Designing a minibinder against an archaeal nascent polypeptide-associated complex protein

The target is an archaeal nascent polypeptide-associated complex protein, from a family that meets new protein chains as they leave the ribosome. Its site combines a methionine-rich helix, the glycine-rich loop before it, and strands bearing both hydrophobic and polar side chains.

Target sequence: MIPGVGGMNPRQMQRLMQQMGIKTSEVDASEVIVKKTDGSEIVVSSPQVVIMDIQGQKMLQISGSIAEREAGPNEEDIKLVIEQAGCSREEAIGALKEAKGEVAAAILRLHEKRGSG

Starting binder sequence: DLERRLRKAIKYRLQAITMYEWLERKMEEEGEDEQAEERMAILRDFIRNARREIRRLRREIARANQ

Folding the sequences together gives this model.
């Protein structure tokens, strides 16, 4: 036991990895983005990224500052809002966020802003 | 430096956990394996030691920032 090097035995770990046929490689990354199926994202800043290959099965190991951020509106919805409300891209994105992605509500809100001025 | 040591300890602990879980799953699929059990015991000790080192390093970093 060697507590001075963090209480771990890296040589023992390396030997075990060799016995198990494990290959590792580090990935030098500034961030990791996980695009979820609902369109939201998990963002890992200052990440440590390791690819671990155990007998042909590849895995990613990621650690760092993990945060989640909301999905942006999709391009089809943005385009439709622009076409129907006659607005800029930025206006369409903002309206869609306020309407929680509902295109009809976003268009209506944009028309209301112009009519009430 | 302390932050570099912390990053290494976190990395090594995560690697050991992944290896441990892989061995567990392999034993569930293929049956008992004495060698796998010995390796899991080594990994369990490594994971415990790494957790302790991570906690120690975090405390030292916090003190250095006072």
């Amino acid at each position: 036991m060697i507590p001075g090097v963090g209480g771990m035995n890296p040589r023992q770990m390396q030997r075990l990895m060799q016995q198990m046929g494990i290959k590792t490689s580090e990935v030098d990354a500034s961030e990791v983005i996980v695009k979820k199926t609902d369109g939201s994202e998990i963002v890992v800043s200052s990440p440590q990224v390791v690819i671990m290959d155990i007998q042909g099965q590849k895995m990613l190991q990621i650690s760092g500052s993990i945060a989640e951020r909301e999905a942006g509106p999709n391009e089809e919805d943005i385009k439709l809002v622009i076409e129907q409300a006659g607005c800029s891209r930025e206006e369409a994105i903002g309206a869609l966020k306020e309407a929680k992605g509902e295109v009809a509500a976003a268009i209506l809100r944009l028309h209301e802003k112009r009519g009430s001025g | 430096d302390l932050e570099r040591r912390l990053r290494k300890a976190i990395k090594y602990r995560l690697q050991a956990i992944t290896m441990y879980e892989w061995l567990e799953r392999k034993m569930e699929e293929e049956g008992e394996d004495e060698q796998a059990e010995e390796r899991m015991a080594i990994l369990r000790d490594f994971i415990r030691n790494a957790r302790r080192e991570i906690r120690r390093l975090r405390r030292e970093i916090a003190r250095a920032n006072q």

The binder's first helix lies against the target's strands and helix, while its second meets the helix and loop. All structures and binding changes here come from computation, not measurement.

Q: Does mutating the binder's tryptophan 22 to serine tend to improve or spoil binding?

A: It is predicted to spoil it badly. From the first helix, Trp22 rests against target Met20, Ile54 and Gln55 and hydrogen-bonds to Gln57. Serine is probably too small to bridge the target's helix and strands, and the variant finds no reliable placement.

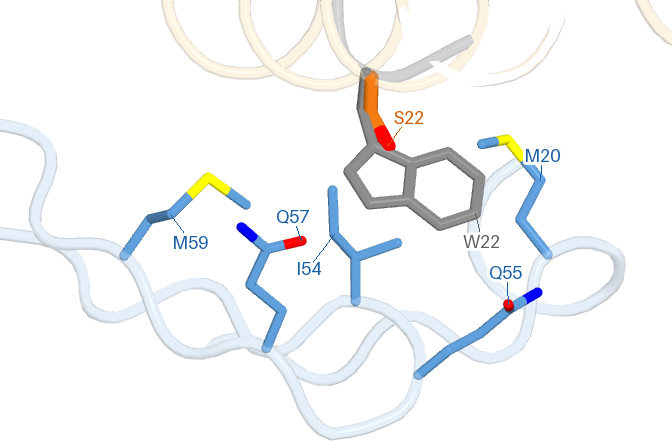
Tryptophan 22 (gray) to serine (orange), overlaid on the earlier pose, with target Met20, Ile54, Gln55 and Gln57 in blue. Each close-up shows one of several predicted models, with close polar atoms joined by dashes; a bond that most other predictions lack is treated as absent in the text.

Q: How would binding shift on changing glutamate 53 to arginine?

A: It would likely weaken. Glu53, in the second helix, holds no steady contact, yet arginine leaves the binding mode uncertain. The contacts do not explain this, though charge reversal or added length may matter.

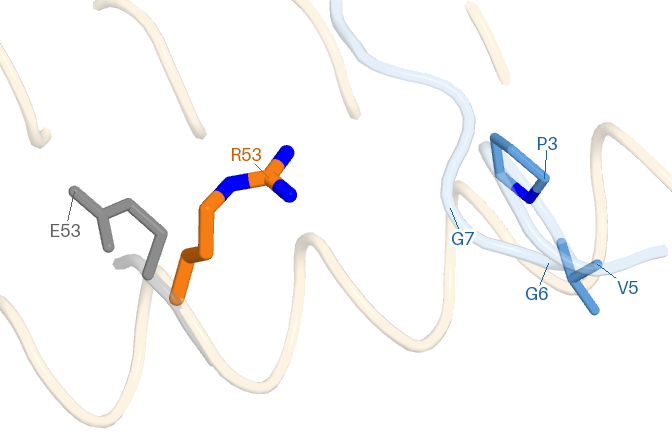
Glutamate 53 to arginine, with target Pro3, Val5, Gly6 and Gly7.

Q: What is the expected outcome of lysine 26 to glycine?

A: Binding is likely comparable to the current lead, still the starting design. Neither residue engages the target steadily from this first-helix position. Binder Arg7 loses its hydrogen bond to the backbone of target Ser46, apparently at little cost.

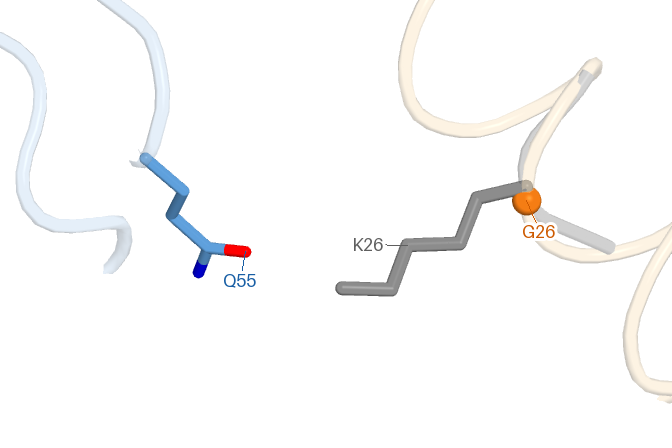
Lysine 26 to glycine, with target Gln55.

Q: Does alanine 16 to leucine raise, lower or preserve binding?

A: It sharply lowers predicted binding. Ala16, in the first helix, only grazes target Met13, and with leucine no dependable complex emerges. There may be no room for a larger side chain.

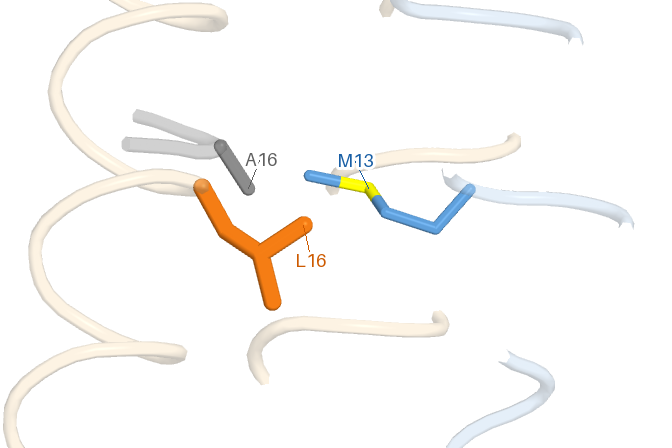
Alanine 16 to leucine, with target Met13.

Q: Does lysine 8 to asparagine, with arginine 39 to methionine, reduce affinity?

A: No, predicted affinity seems steady. Position 8 in the first helix gives up a faint contact with target Gln48. In the second, Arg39 lies against target Leu16, Gln19 and Met20, whereas methionine keeps only Leu16. It may partly stand in for arginine's hydrocarbon stem.

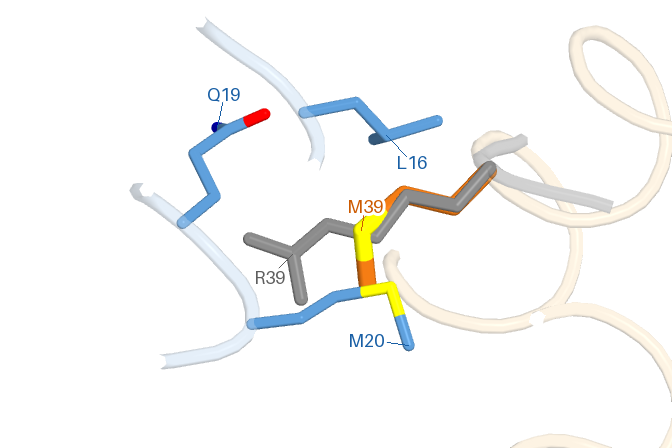
Arginine 39 to methionine, with target Leu16, Gln19 and Met20.

Q: Does arginine 39 to methionine, with alanine 50 to valine, improve or spoil binding?

A: In the model the pair spoils it, and the pose becomes uncertain. Ala50, in the second helix, sits against target Met8. Since methionine 39 is tolerated in the previous variant, suspicion falls on the bulkier, branched valine, though it is not tested alone.

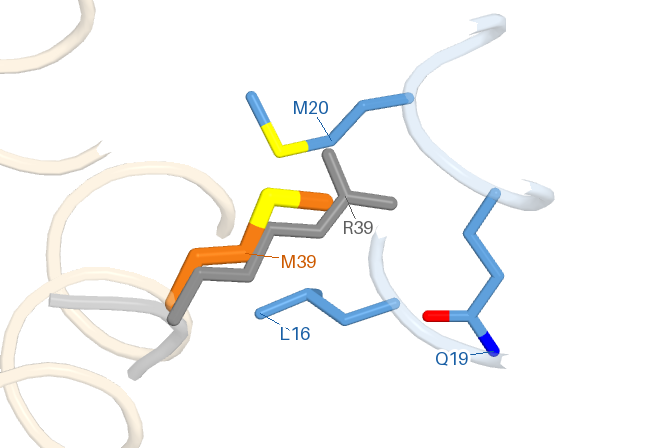
Arginine 39 to methionine, beside target Leu16, Gln19 and Met20.

Q: How would binding shift with lysine 26 to glutamate and arginine 39 to glycine?

A: It would likely weaken. Position 26 still has no steady contact, while Gly39 merely brushes target Leu16. Other losses include binder Met19 against target Met52. Glycine may cost both packing and helix stability, but the mutations' effects cannot be separated.

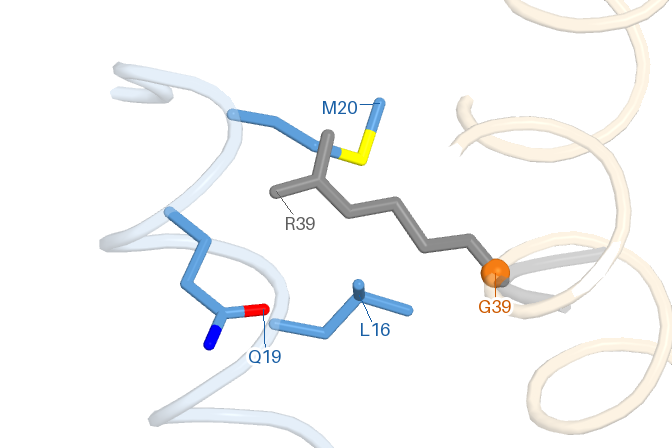
Arginine 39 to glycine, with target Leu16, Gln19 and Met20.

Q: What outcome is expected for methionine 19 to tyrosine?

A: Binding is likely much impaired. From the first helix, Met19 nestles among target Met13, Leu16, Met17, Met20, Ile22 and Met52. A flexible, nonpolar chain suits this pocket. A rigid ring with a hydroxyl probably cannot fit, and the variant docks unconvincingly.

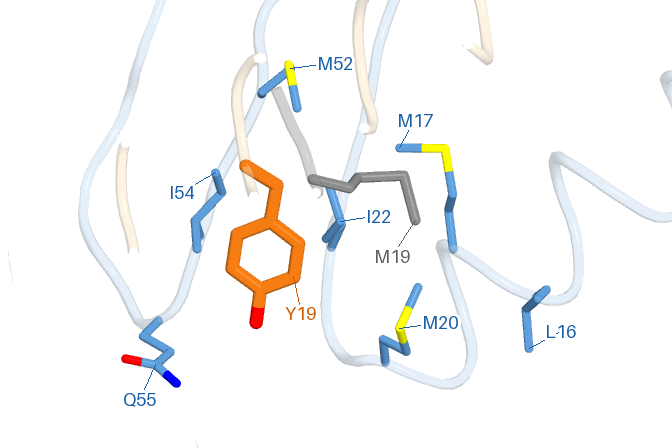
Methionine 19 to tyrosine, with target Leu16, Met17, Met20, Ile22 and Met52.

Q: Does threonine 18 to glycine raise, lower or preserve binding?

A: It raises predicted binding, and this variant becomes the current lead. Thr18 contacts target Met52 and Met59 and hydrogen-bonds to Gln61, all of which glycine only skims. Some other contacts go too, but binder Ile10, Lys11 and Leu14 gain packing against target Gln48, Glu26 and Val50, respectively. Removing the side chain may let the first helix settle better on the strands.

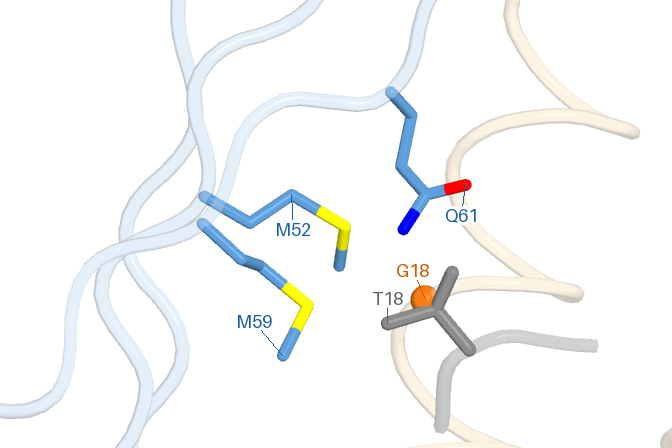
Threonine 18 to glycine, with target Met52, Met59 and Gln61.

Q: Does alanine 9 to leucine, with leucine 43 to lysine, reduce affinity?

A: Yes, predicted affinity falls steeply, and no trustworthy pose remains. Ala9 in the first helix has no steady contact, while Leu43 in the second meets target Leu16. A charge on that hydrophobic patch is a plausible cause, though bulk at position 9 could contribute.

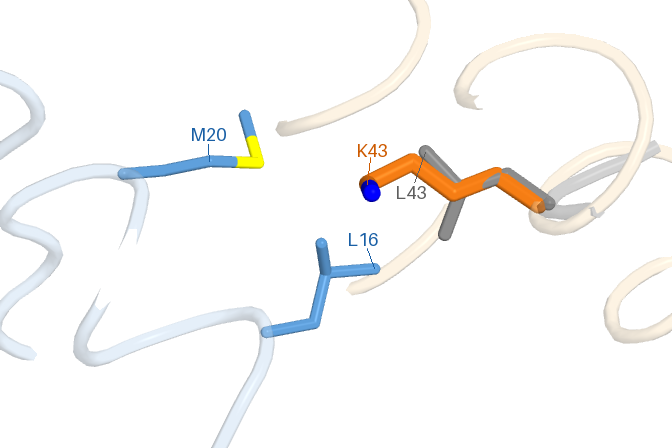
Leucine 43 to lysine, overlaid on the earlier pose, with target Leu16 and Met20.

Q: Does isoleucine 10 to glutamate, with lysine 11 to alanine, improve or spoil binding?

A: The pair is predicted to spoil it. Position 10 still leans on target Gln48, but alanine cannot keep Lys11's salt bridge to target Glu26. Hydrogen bonds from binder Gln15 and Glu21 to target Thr24 and Gln61 also disappear. The lost charge pairing may be part of the cause.

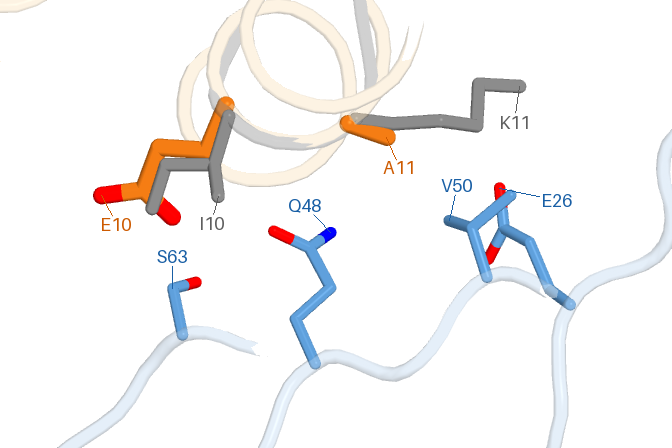
Isoleucine 10 to glutamate and lysine 11 to alanine, with target Glu26, Gln48, Val50 and Ser63.

Q: How would binding shift with glycine 18 to threonine and asparagine 49 to aspartate?

A: It would likely weaken. Threonine regains its hydrogen bond to target Gln61, but the packing that binder Ile10, Lys11 and Leu14 gained with glycine is undone. Position 49, in the second helix, moves from target Gly6 to Gly7. The reversal suggests threonine is responsible without isolating it.

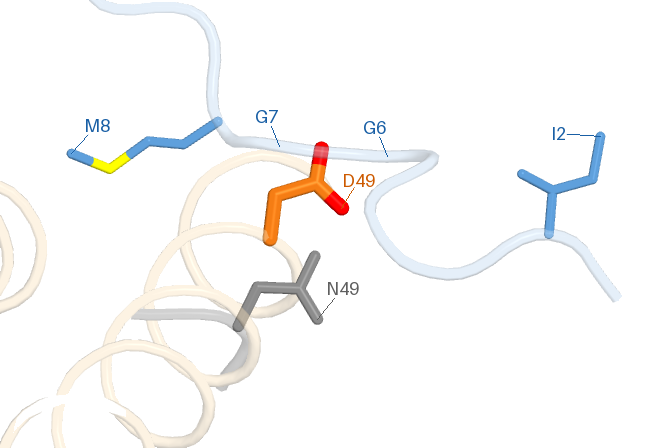
Asparagine 49 to aspartate, with target Ile2, Gly6, Gly7 and Met8.

Q: What is the expected outcome of isoleucine 10 to tyrosine?

A: Binding is likely far weaker than the current lead's. Isoleucine rests on target Gln48, which tyrosine hardly reaches. Binder Leu14 leaves target Val50, and hydrogen bonds to target Thr24 and Gln61 break, suggesting that the ring unseats the first helix.

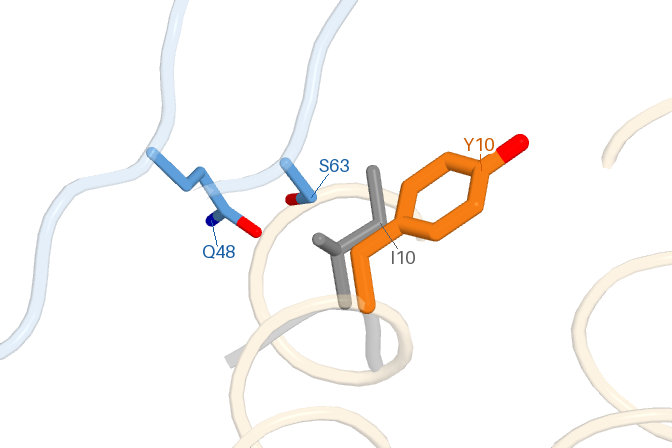
Isoleucine 10 to tyrosine, with target Gln48 and Ser63.

Q: Does glutamine 15 to leucine, with asparagine 49 to aspartate, raise, lower or preserve binding?

A: The pair raises computed binding, and both mutations join the current lead. In the first helix, Gln15 touches target Met17 and hydrogen-bonds to Thr24. Leucine instead packs against both and adds target Met52. Position 49 stays on target Gly6. A nonpolar side chain between methionines is a plausible explanation, although aspartate may share the credit.

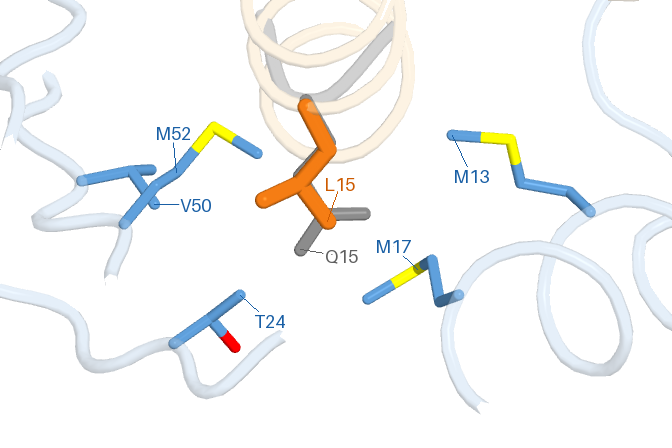
Glutamine 15 to leucine, with target Met17, Thr24 and Met52.

Q: Does isoleucine 17 to threonine reduce affinity?

A: No, predicted affinity increases, and the current lead takes this mutation too. Either residue only grazes target Gln61, so the benefit appears indirect. Nearby on the first helix, Arg13 gains a hydrogen bond to target Ser63, and binder Leu14 gains packing against target Gln48 and Val50.

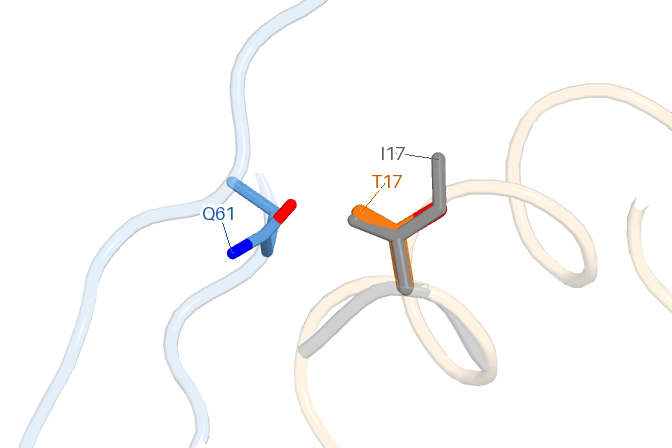
Isoleucine 17 to threonine, with target Gln61.

Q: Does leucine 14 to phenylalanine, with arginine 39 to phenylalanine, improve or spoil binding?

A: The pair spoils modelled binding severely, leaving no credible pose. Leu14 fits among target Gln48, Val50, Gln61, Ile62 and Ser63, while binder Arg39 contacts target Leu16 and hydrogen-bonds to Gln19. Phenylalanine may crowd the former site and cannot make the latter bond, so either mutation could be responsible.

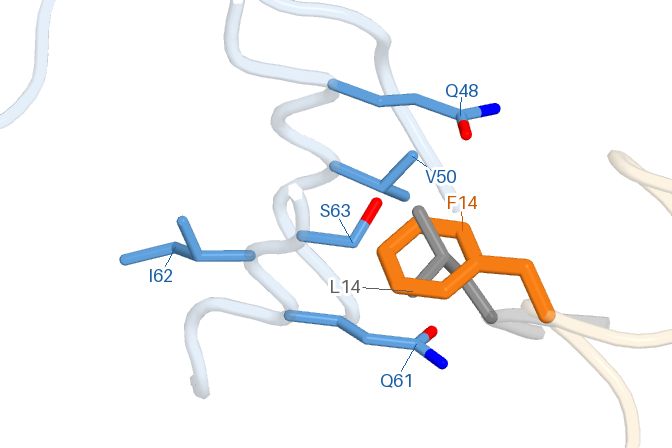
Leucine 14 to phenylalanine, with target Gln48, Val50, Gln61, Ile62 and Ser63.

Q: How would binding shift with glycine 18 to threonine alone?

A: It would likely weaken greatly. Threonine turns glycine's light touches into packing with target Met52, Met59 and Gln61, plus a hydrogen bond to Gln61. However, binder Arg13 loses target Ser63, and binder Leu14 loses target Gln48 and Val50. Threonine's local contacts seem to cost a better fit along the helix.

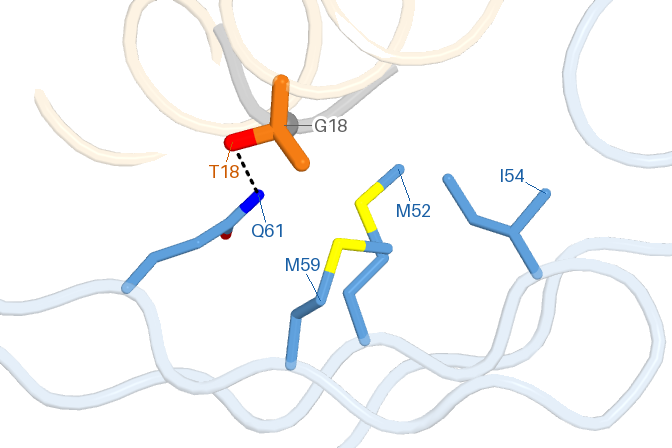
Glycine 18 to threonine, with target Met52, Ile54, Met59 and Gln61.

Q: What outcome is expected for glutamate 53 to valine?

A: Binding is likely comparable, so the current lead stays. Glu53 now lies against target Val5 and Gly6, contacts that valine gives up, while binder Tyr12 gains a hydrogen bond to target Gln14. The negative charge appears dispensable, so arginine's earlier penalty may reflect its own length or positive charge.

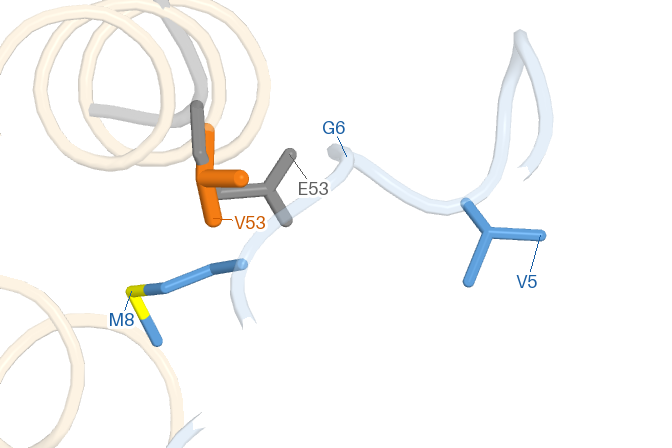
Glutamate 53 to valine, with target Val5, Gly6 and Met8.

Q: Does isoleucine 42 to valine, with leucine 43 to phenylalanine, raise, lower or preserve binding?

A: The pair preserves predicted binding and is not carried forward. Position 42, in the second helix, stays marginal near target Gln12. Phe43 keeps leucine's contacts with target Met13 and Leu16 and adds Met20, but binder Met19 and Arg39 lose target Leu16. Packing seems to be redistributed without net gain.

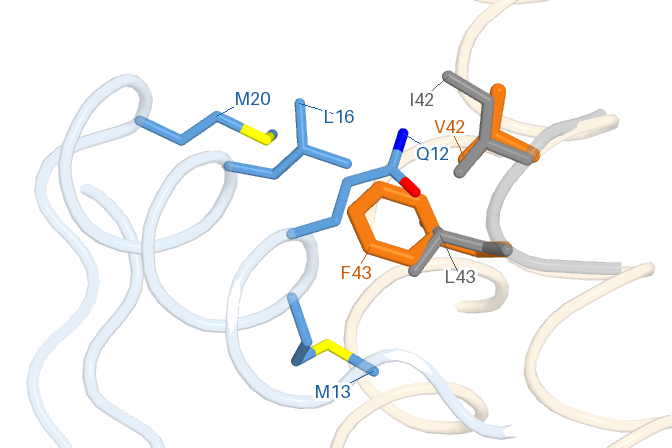
Isoleucine 42 to valine and leucine 43 to phenylalanine, with target Gln12, Met13, Leu16 and Met20.

The best design combines glutamine 15 to leucine, isoleucine 17 to threonine, threonine 18 to glycine and asparagine 49 to aspartate. It is predicted to bind far better than the start, with a confidently modelled interface.

Final binder sequence: DLERRLRKAIKYRLLATGMYEWLERKMEEEGEDEQAEERMAILRDFIRDARREIRRLRREIARANQ

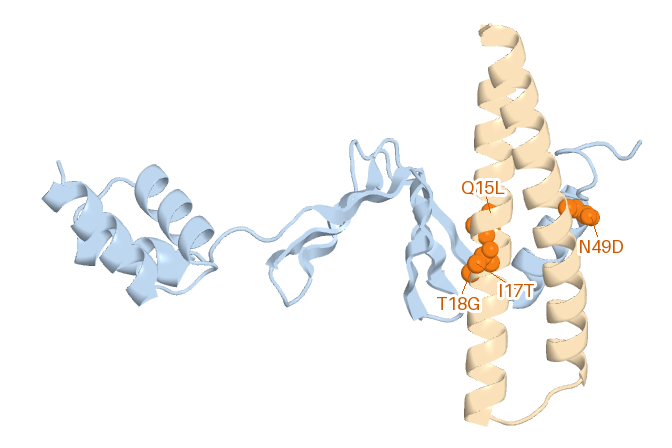
The final complex, with the target pale blue, the binder pale orange and side chains that differ from the start as orange spheres.

The predictions favor a hydrophobic face against the target's methionines: flexible Met19 in the pocket, large Trp22 spanning helix and strands, and probably Leu15 beside them. The binder's second helix extends that face with Phe46, small Ala50 and a nonpolar residue at 43. Along the target's strands, they favor binder Ile10 and Leu14 for packing, Lys11 opposite target Glu26, threonine over isoleucine at 17, and glycine over threonine at 18. Binder Arg13, Glu21, Arg25 and Arg39 supply hydrogen bonds around this core.

The predictions argue against shrinking binder Trp22 to serine, enlarging Ala16 to leucine, or placing tyrosine at 10 or 19 or arginine at 53. Paired mutations also cast doubt on alanine at 11, phenylalanine at 14, glycine at 39, lysine at 43 and valine at 50. Above all, they appear to favor side chains that let the whole first helix sit well, even at the price of a local hydrogen bond.